# Fitting a minibinder to a Bacteroidota RNA-binding protein

The surface our binder covers is largely helical, with nonpolar side chains lying among lysines and arginines. It belongs to an RNA-binding protein from Bacteroidota, and the sequence may represent just one domain.

Here is the target: MKHDRTQSLREAIGKYLKEEKLERKLNEHKLIGMWQELMGPTIASRTAQMFIKKKTLYVNMNSAPLKQELNMSKAKVLKLIHKKVGVDIIDDVKFL

And here is the starting minibinder, 93 residues long: SVSADELAKILDQILTAIENGEVKEIPPPEKLKNAVRQLYEALRQLGQNFYAKQVEQAFKDYLAEKDEEERKEILIERILIPGLYVLEKLINQ

This is the structural model for those sequences.
């Protein structure tokens, strides 16, 4: 019963989007929703906003030292993300 | 605590507003405003503070937007899709 209601919501929302677009959007939220697990509670607590645009993940940090350190470690962060959620969602990350 | 059934009902109320053409109503009907507020509160109770903040900002943008198609897009892409993701995560725990 719960599963049937979720499928009905998916189908109804899919009427307003192409099926591939809905699936892509849901996959993007796998990354966003997993941020604390991926990066740990310290980084997650300093994250103000996240969004994906043109396959780049933008992460707004409210700590300038942490922002600087993460930007210097972008390659490591990107590898971690790719290992966890695959390579198709994003191909770059920028800490703002 | 919020159950998956409760979250699904909230999302269904927001979707029903779209199906009934309510996105063209300015100001929005009280039922839509209440459903979005309930979604915000449910997301907070589920520990989804990041998504609760996103939904709150999305609805502020919805209130300021006059174009019907942009208002529909806000409800679908910035409110319903994040809500659906959280619902599916809750069910699959």
């Amino acid at each position: 019963m719960k599963h049937d209601r979720t499928q009905s919501l998916r189908e109804a929302i899919g009427k307003y989007l192409k099926e591939e677009k809905l699936e892509r959007k849901l996959n993007e939220h796998k990354l966003i929703g997993m941020w604390q697990e991926l990066m740990g509670p310290t980084i997650a607590s300093r994250t103000a906003q996240m969004f994906i645009k043109k396959k780049t993940l933008y992460v707004n940090m409210n700590s300038a030292p942490l922002k600087q350190e993460l930007n210097m470690s972008k390659a490591k962060v990107l590898k971690l993300i790719h290992k966890k959620v695959g390579v198709d969602i994003i191909d770059d990350v920028k800490f703002l | 605590s919020v159950s998956a059934d409760e979250l699904a009902k909230i999302l269904d109320q927001i979707l029903t507003a779209i199906e009934n053409g309510e996105v063209k109503e300015i100001p929005p009907p009280e039922k839509l405003k209440n459903a979005v507020r309930q979604l915000y509160e449910a997301l907070r109770q589920l520990g989804q503070n990041f998504y609760a903040k996103q939904v709150e900002q999305a609805f502020k943008d919805y209130l300021a937007e006059k174009d019907e198609e942009e208002r529909k897009e806000i409800l679908i892409e910035r409110i319903l899709i994040p809500g659906l993701y959280v619902l599916e995560k809750l069910i699959n725990q």

At the outset, the binder's helix 1 lies along the target's Arg5, Leu9, Ala12 and Tyr16. Helix 3 reaches the region around the target's Ile32, while helix 4 runs from the target's Thr6 to Lys30, forming salt bridges with Arg10, Lys21 and Lys25.

All structures and effects here are computed, and none has been confirmed by experiment. Each step makes substitutions in the binder and is compared with the current lead, the best design so far.

## L11W and Y51M

We begin with L11W in helix 1 and Y51M in helix 3, which together leave predicted binding about the same. Tryptophan rests on the target's Leu9 just as leucine did. Methionine keeps tyrosine's packing against the target's His29 and Ile32, but loses Gly33 and the hydrogen bond to His29. The binder's Gln48 picks up Gly33, which may compensate. We keep the starting design.

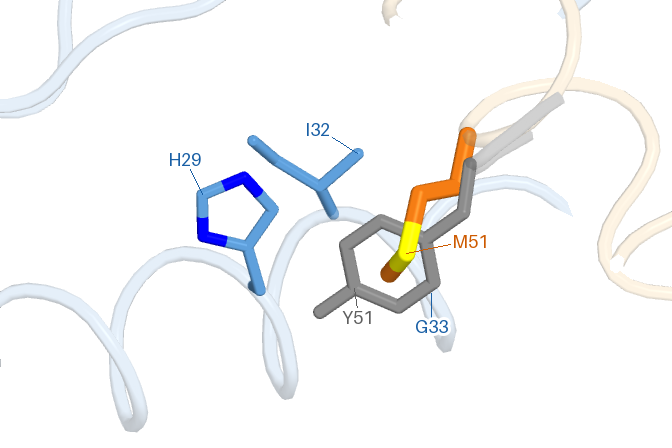
Y51M near the target's His29, Ile32 and Gly33, with the old binder laid onto the new pose, the old side chain gray, the new one orange and target residues blue. The close-ups each come from a single predicted structure, whose polar contacts are dashed; the discussion ignores those that don't recur across predictions.

## E19P

E19P, in helix 1, is predicted to improve binding. The glutamate only grazes the target's Ala12 and Tyr16, and proline makes no steady contact, so the benefit is probably indirect. Proline restricts the backbone and may alter how the binder sits: over in helix 3, Phe50 moves from the target's Ile32 to Trp35 and Thr47. This design becomes the current lead.

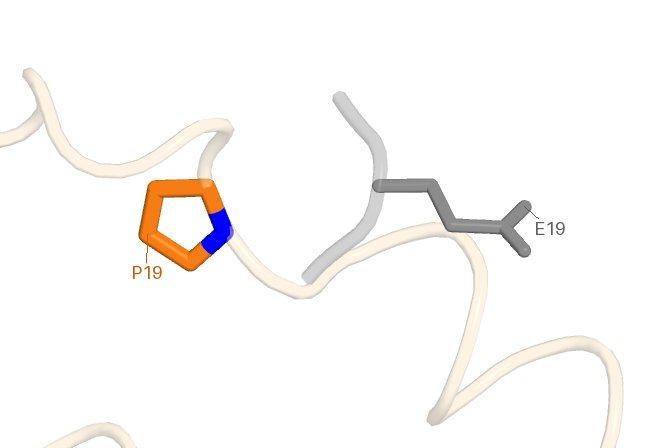
E19P, with the old binder laid onto the new pose and no target residue close enough to draw.

## R78L and I91L

With R78L and I91L, both in helix 4, we get a poorer predicted binder. Arginine's faint contact with the target's Gln49 disappears, and leucine at 91 only brushes the target's Lys2 and Thr6, where isoleucine sat against Thr6. The binder's Phe50 also loses Trp35. Either substitution could be responsible, and neither is kept.

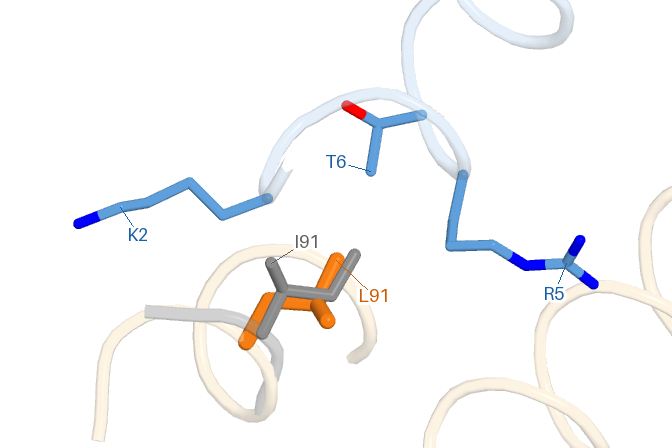
I91L beside the target's Lys2, Arg5 and Thr6.

## Y51I and P82G

For Y51I in helix 3 with P82G in helix 4, the predicted effect is positive. Isoleucine stays against the target's Ile32 and Gly33 but gives up tyrosine's hydrogen bonds, and glycine hardly reaches the target's His29, on which proline rested. Smaller residues may let the helices settle differently; indeed, the binder's Gly21 backbone now hydrogen-bonds to the target's Tyr16. We cannot divide the credit, and both go forward.

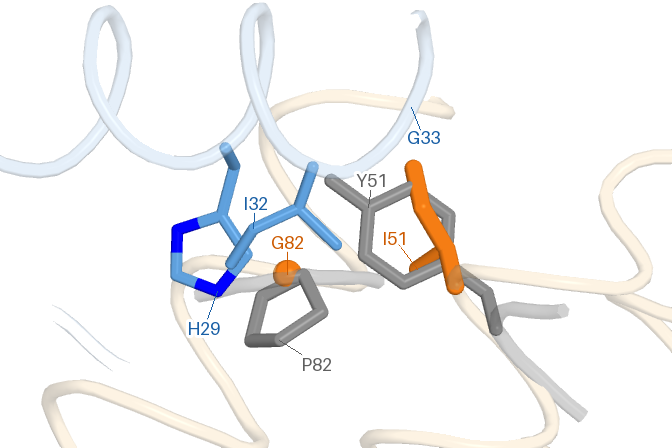
Y51I and P82G with the target's His29, Ile32 and Gly33.

## E73S and L84A

Combining E73S and L84A in helix 4 is predicted to weaken binding. Position 73 has no steady target contact before or after. The binder's Leu84, however, lies against the target's Arg10, Ile13 and Leu26, and alanine reaches only Leu9. Lost nonpolar packing is the likelier cause, though it is not isolated here. The current lead stands.

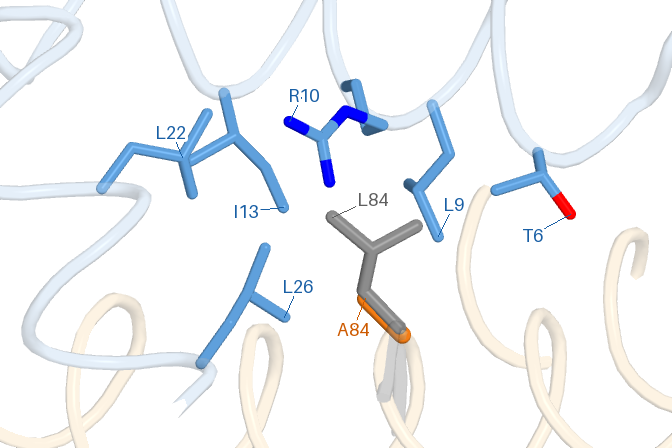
L84A among the target's Thr6, Leu9, Arg10, Ile13, Leu22 and Leu26.

## E88K

Reversing a charge in helix 4 with E88K has little predicted effect. Glutamate's salt bridge to the target's Arg10 gives way to a lysine close to that same positive charge. Lysine also lays its chain against the target's Leu26, perhaps offsetting the repulsion, or the bridge may simply contribute little. We retain Glu88.

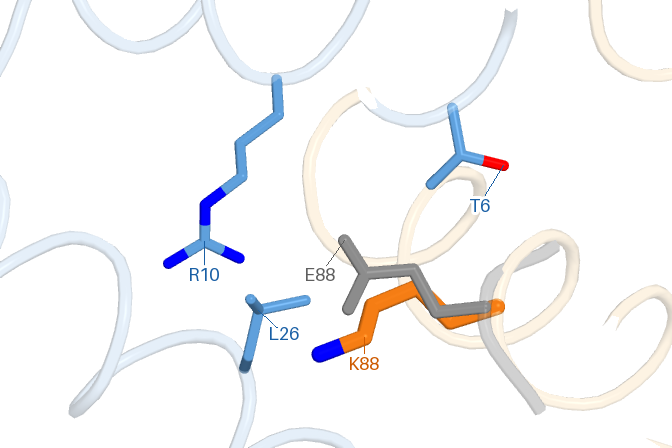
E88K with the target's Thr6, Arg10 and Leu26.

## A8V

Predicted binding is essentially unchanged by A8V in helix 1. Alanine and valine both lean on the target's Arg5, so the added bulk finds no new partner. The binder's Asp5 picks up the target's Lys2, to no evident benefit, and valine is not adopted.

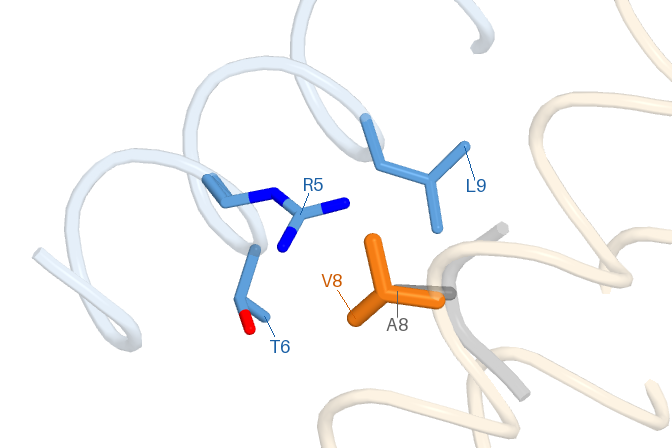
A8V near the target's Arg5, Thr6 and Leu9.

## D12Y and G82K

D12Y in helix 1 and G82K in helix 4 are predicted to impair binding severely. The original aspartate and glycine just skim the target's Leu9 and His29, respectively. The variant cannot be placed reliably on the target, so we have no new contacts to read. Either larger side chain might crowd the interface, and we discard both.

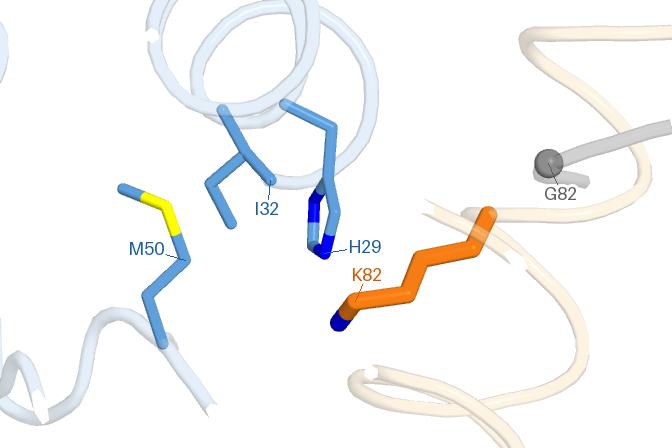
G82K with the target's His29, Ile32 and Met50.

## K53E and I81Y

K53E in helix 3 with I81Y in helix 4 gives a far poorer predicted binder. In the current lead, Lys53 hydrogen-bonds to the backbone of the target's Thr47, and Ile81 nestles among the target's Ile13, Leu17, Leu22, Lys25, Leu26 and His29. No trustworthy arrangement emerges for the variant. Glutamate cannot donate that hydrogen bond, and tyrosine may be too large for that pocket. We keep neither.

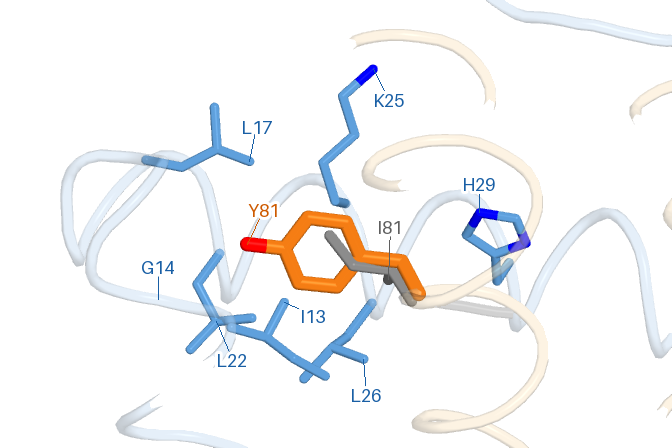
I81Y among the target's Ile13, Gly14, Leu17, Leu22, Lys25, Leu26 and His29.

## A8Y and I18L

A8Y and I18L, both in helix 1, are predicted to strengthen binding. Tyrosine spans the target's Arg5 and Leu9, whereas alanine, like valine earlier, meets only Arg5. Leucine settles against the target's Tyr16, which isoleucine was scarcely touching. Each plausibly adds buried surface, but they arrive together and share the credit. Both enter the current lead.

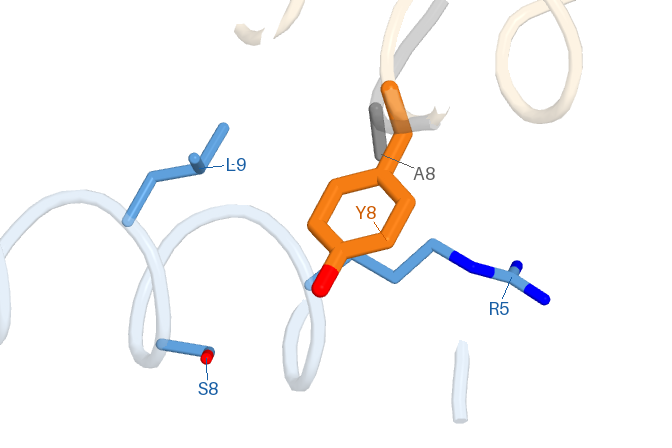
A8Y beside the target's Arg5, Ser8 and Leu9.

## R78M

For R78M alone, in helix 4, the predicted effect is strongly negative. Arginine has only a glancing contact with the target's His29, and the methionine variant has no dependable placement. The contacts do not explain this. Since the earlier design with leucine here also fell behind, arginine may support the binder's own structure. Arg78 stays.

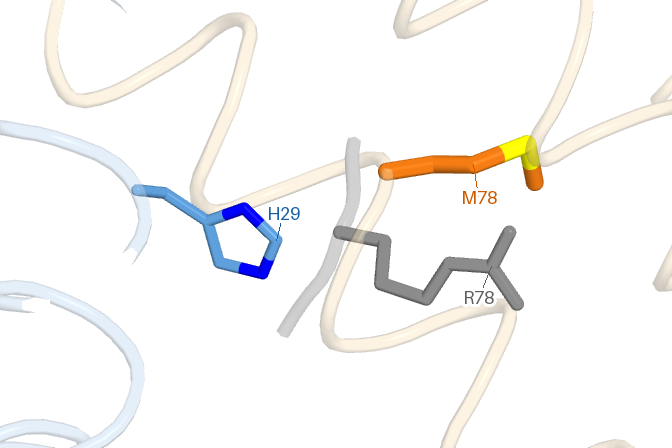
R78M near the target's His29.

## Q48E and L84K

Q48E in a loop and L84K in helix 4 are predicted to weaken binding greatly. Glutamine and glutamate alike just skirt the target's Gly33. The binder's Leu84 now sits on the target's Thr6, Leu9 and Leu26; lysine keeps Leu9 but brings a positive charge up against Arg10. Together with the alanine result, this suggests that the site needs nonpolar bulk, though both tests include another substitution. The pair is dropped.

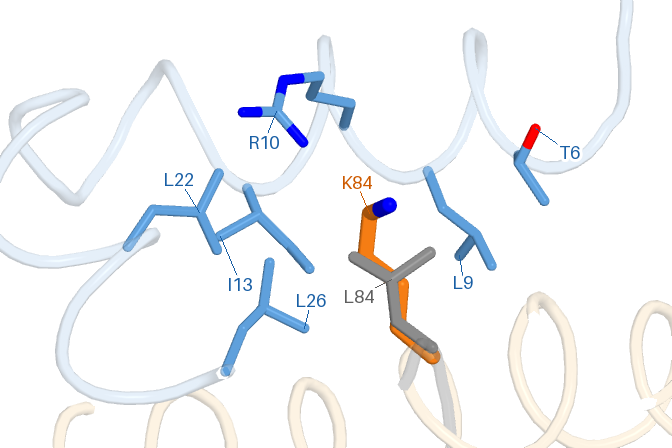
L84K among the target's Thr6, Leu9, Arg10, Ile13, Leu22 and Leu26.

## F50N and G82L

Pairing F50N in helix 3 with G82L in helix 4 yields a much poorer predicted binder. The binder's Phe50 fits against the target's Trp35, Ala44, Thr47 and Met50, while the small, polar asparagine leaves them all and only grazes Gln36. Leucine at 82 gains packing on the target's His29. Losing the ring seems the likelier cause, but crowding by leucine remains possible. Neither goes forward.

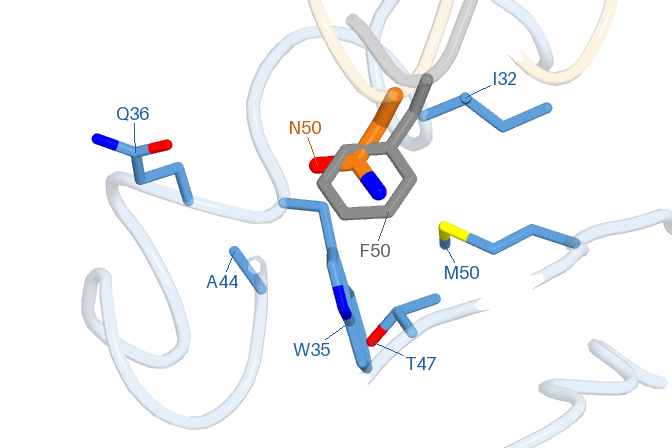
F50N with the target's Ile32, Trp35, Gln36, Ala44, Thr47 and Met50.

## Y85K

Y85K, in helix 4, is predicted to impair binding sharply. Tyrosine lies across the target's His29 and Lys30, and with lysine the binder's position becomes uncertain. Presumably a flexible, positive side chain is a poor replacement for a flat ring beside another lysine. We hold on to Tyr85.

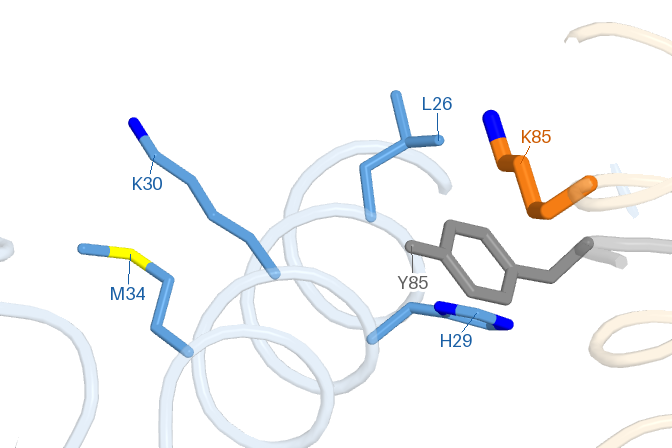
Y85K near the target's Leu26, His29, Lys30 and Met34.

## I76L and I81Y

The predicted effect of I76L with I81Y, both in helix 4, is heavily negative. In the current lead, Ile76 covers the target's Tyr16 and Leu17, and Ile81 fills the pocket around the target's Leu22 and Leu26. The variant finds no convincing fit. Tyrosine at 81 has now accompanied this result with different partners, making it the main suspect, although it is never tested alone. Both isoleucines remain.

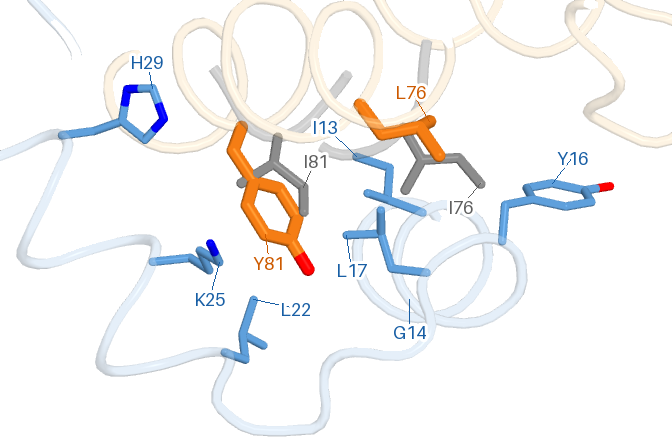
I81Y and I76L with the target's Ile13, Gly14, Tyr16, Leu17, Leu22, Lys25 and His29.

## I51V and K53Q

I51V and K53Q, in helix 3, make no clear difference to predicted binding. Isoleucine packs against the target's His29 and Gly33, while the shorter valine only brushes Ile32 and Gly33. Glutamine preserves lysine's hydrogen bond to the backbone of the target's Thr47, suggesting that a neutral donor can serve. The current lead is unchanged.

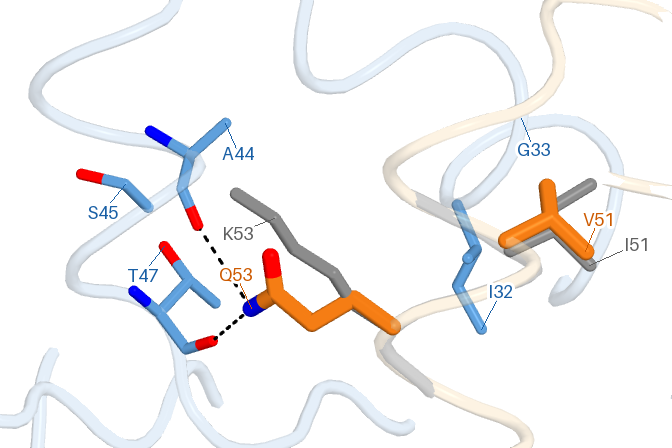
K53Q and I51V near the target's Ile32, Gly33, Ala44, Ser45 and Thr47, with the old binder laid onto the new pose.

## What this target wants from a binder

The best design overall carries A8Y, I18L, E19P, Y51I and P82G. It is a far better predicted binder than the starting design, and its interface is modelled with confidence.

Its sequence is: SVSADELYKILDQILTALPNGEVKEIPPPEKLKNAVRQLYEALRQLGQNFIAKQVEQAFKDYLAEKDEEERKEILIERILIGGLYVLEKLINQ

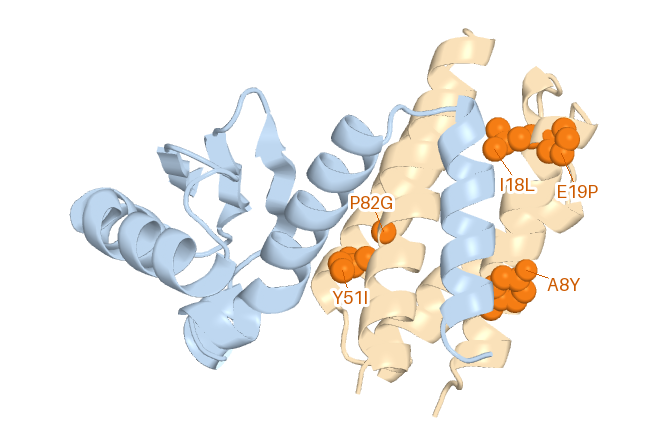
The whole final complex, with the target pale blue, the binder pale orange and side chains that differ from the start as orange spheres.

The predictions favor a nonpolar core on the binder's helix 4: Ile81 in the pocket lined by the target's Ile13, Leu22 and Leu26, and Leu84 against Leu9 and Leu26. They favor aromatic rings alongside, with the binder's Tyr85 over the target's His29 and Lys30, and Phe50 against Trp35. The evidence for Tyr85 is direct, while the others rest on paired substitutions.

Along helix 1, the preferred combination has Tyr8 reaching the target's Arg5 and Leu9, Leu18 on Tyr16, and Pro19 apparently helping indirectly. Elsewhere, the predictions favor a modest aliphatic residue at binder position 51 paired with glycine at 82, a hydrogen-bond donor at 53, and arginine at 78. The binder's Asp5, Glu77 and Glu88 complement the target's positive charges, although the salt bridge from Glu88 appears replaceable.

The predictions argue against lysine at binder position 85 and methionine at 78. Less firmly, they warn against tyrosine at 81, large side chains at 82, alanine or lysine at 84, and a small polar residue in place of Phe50.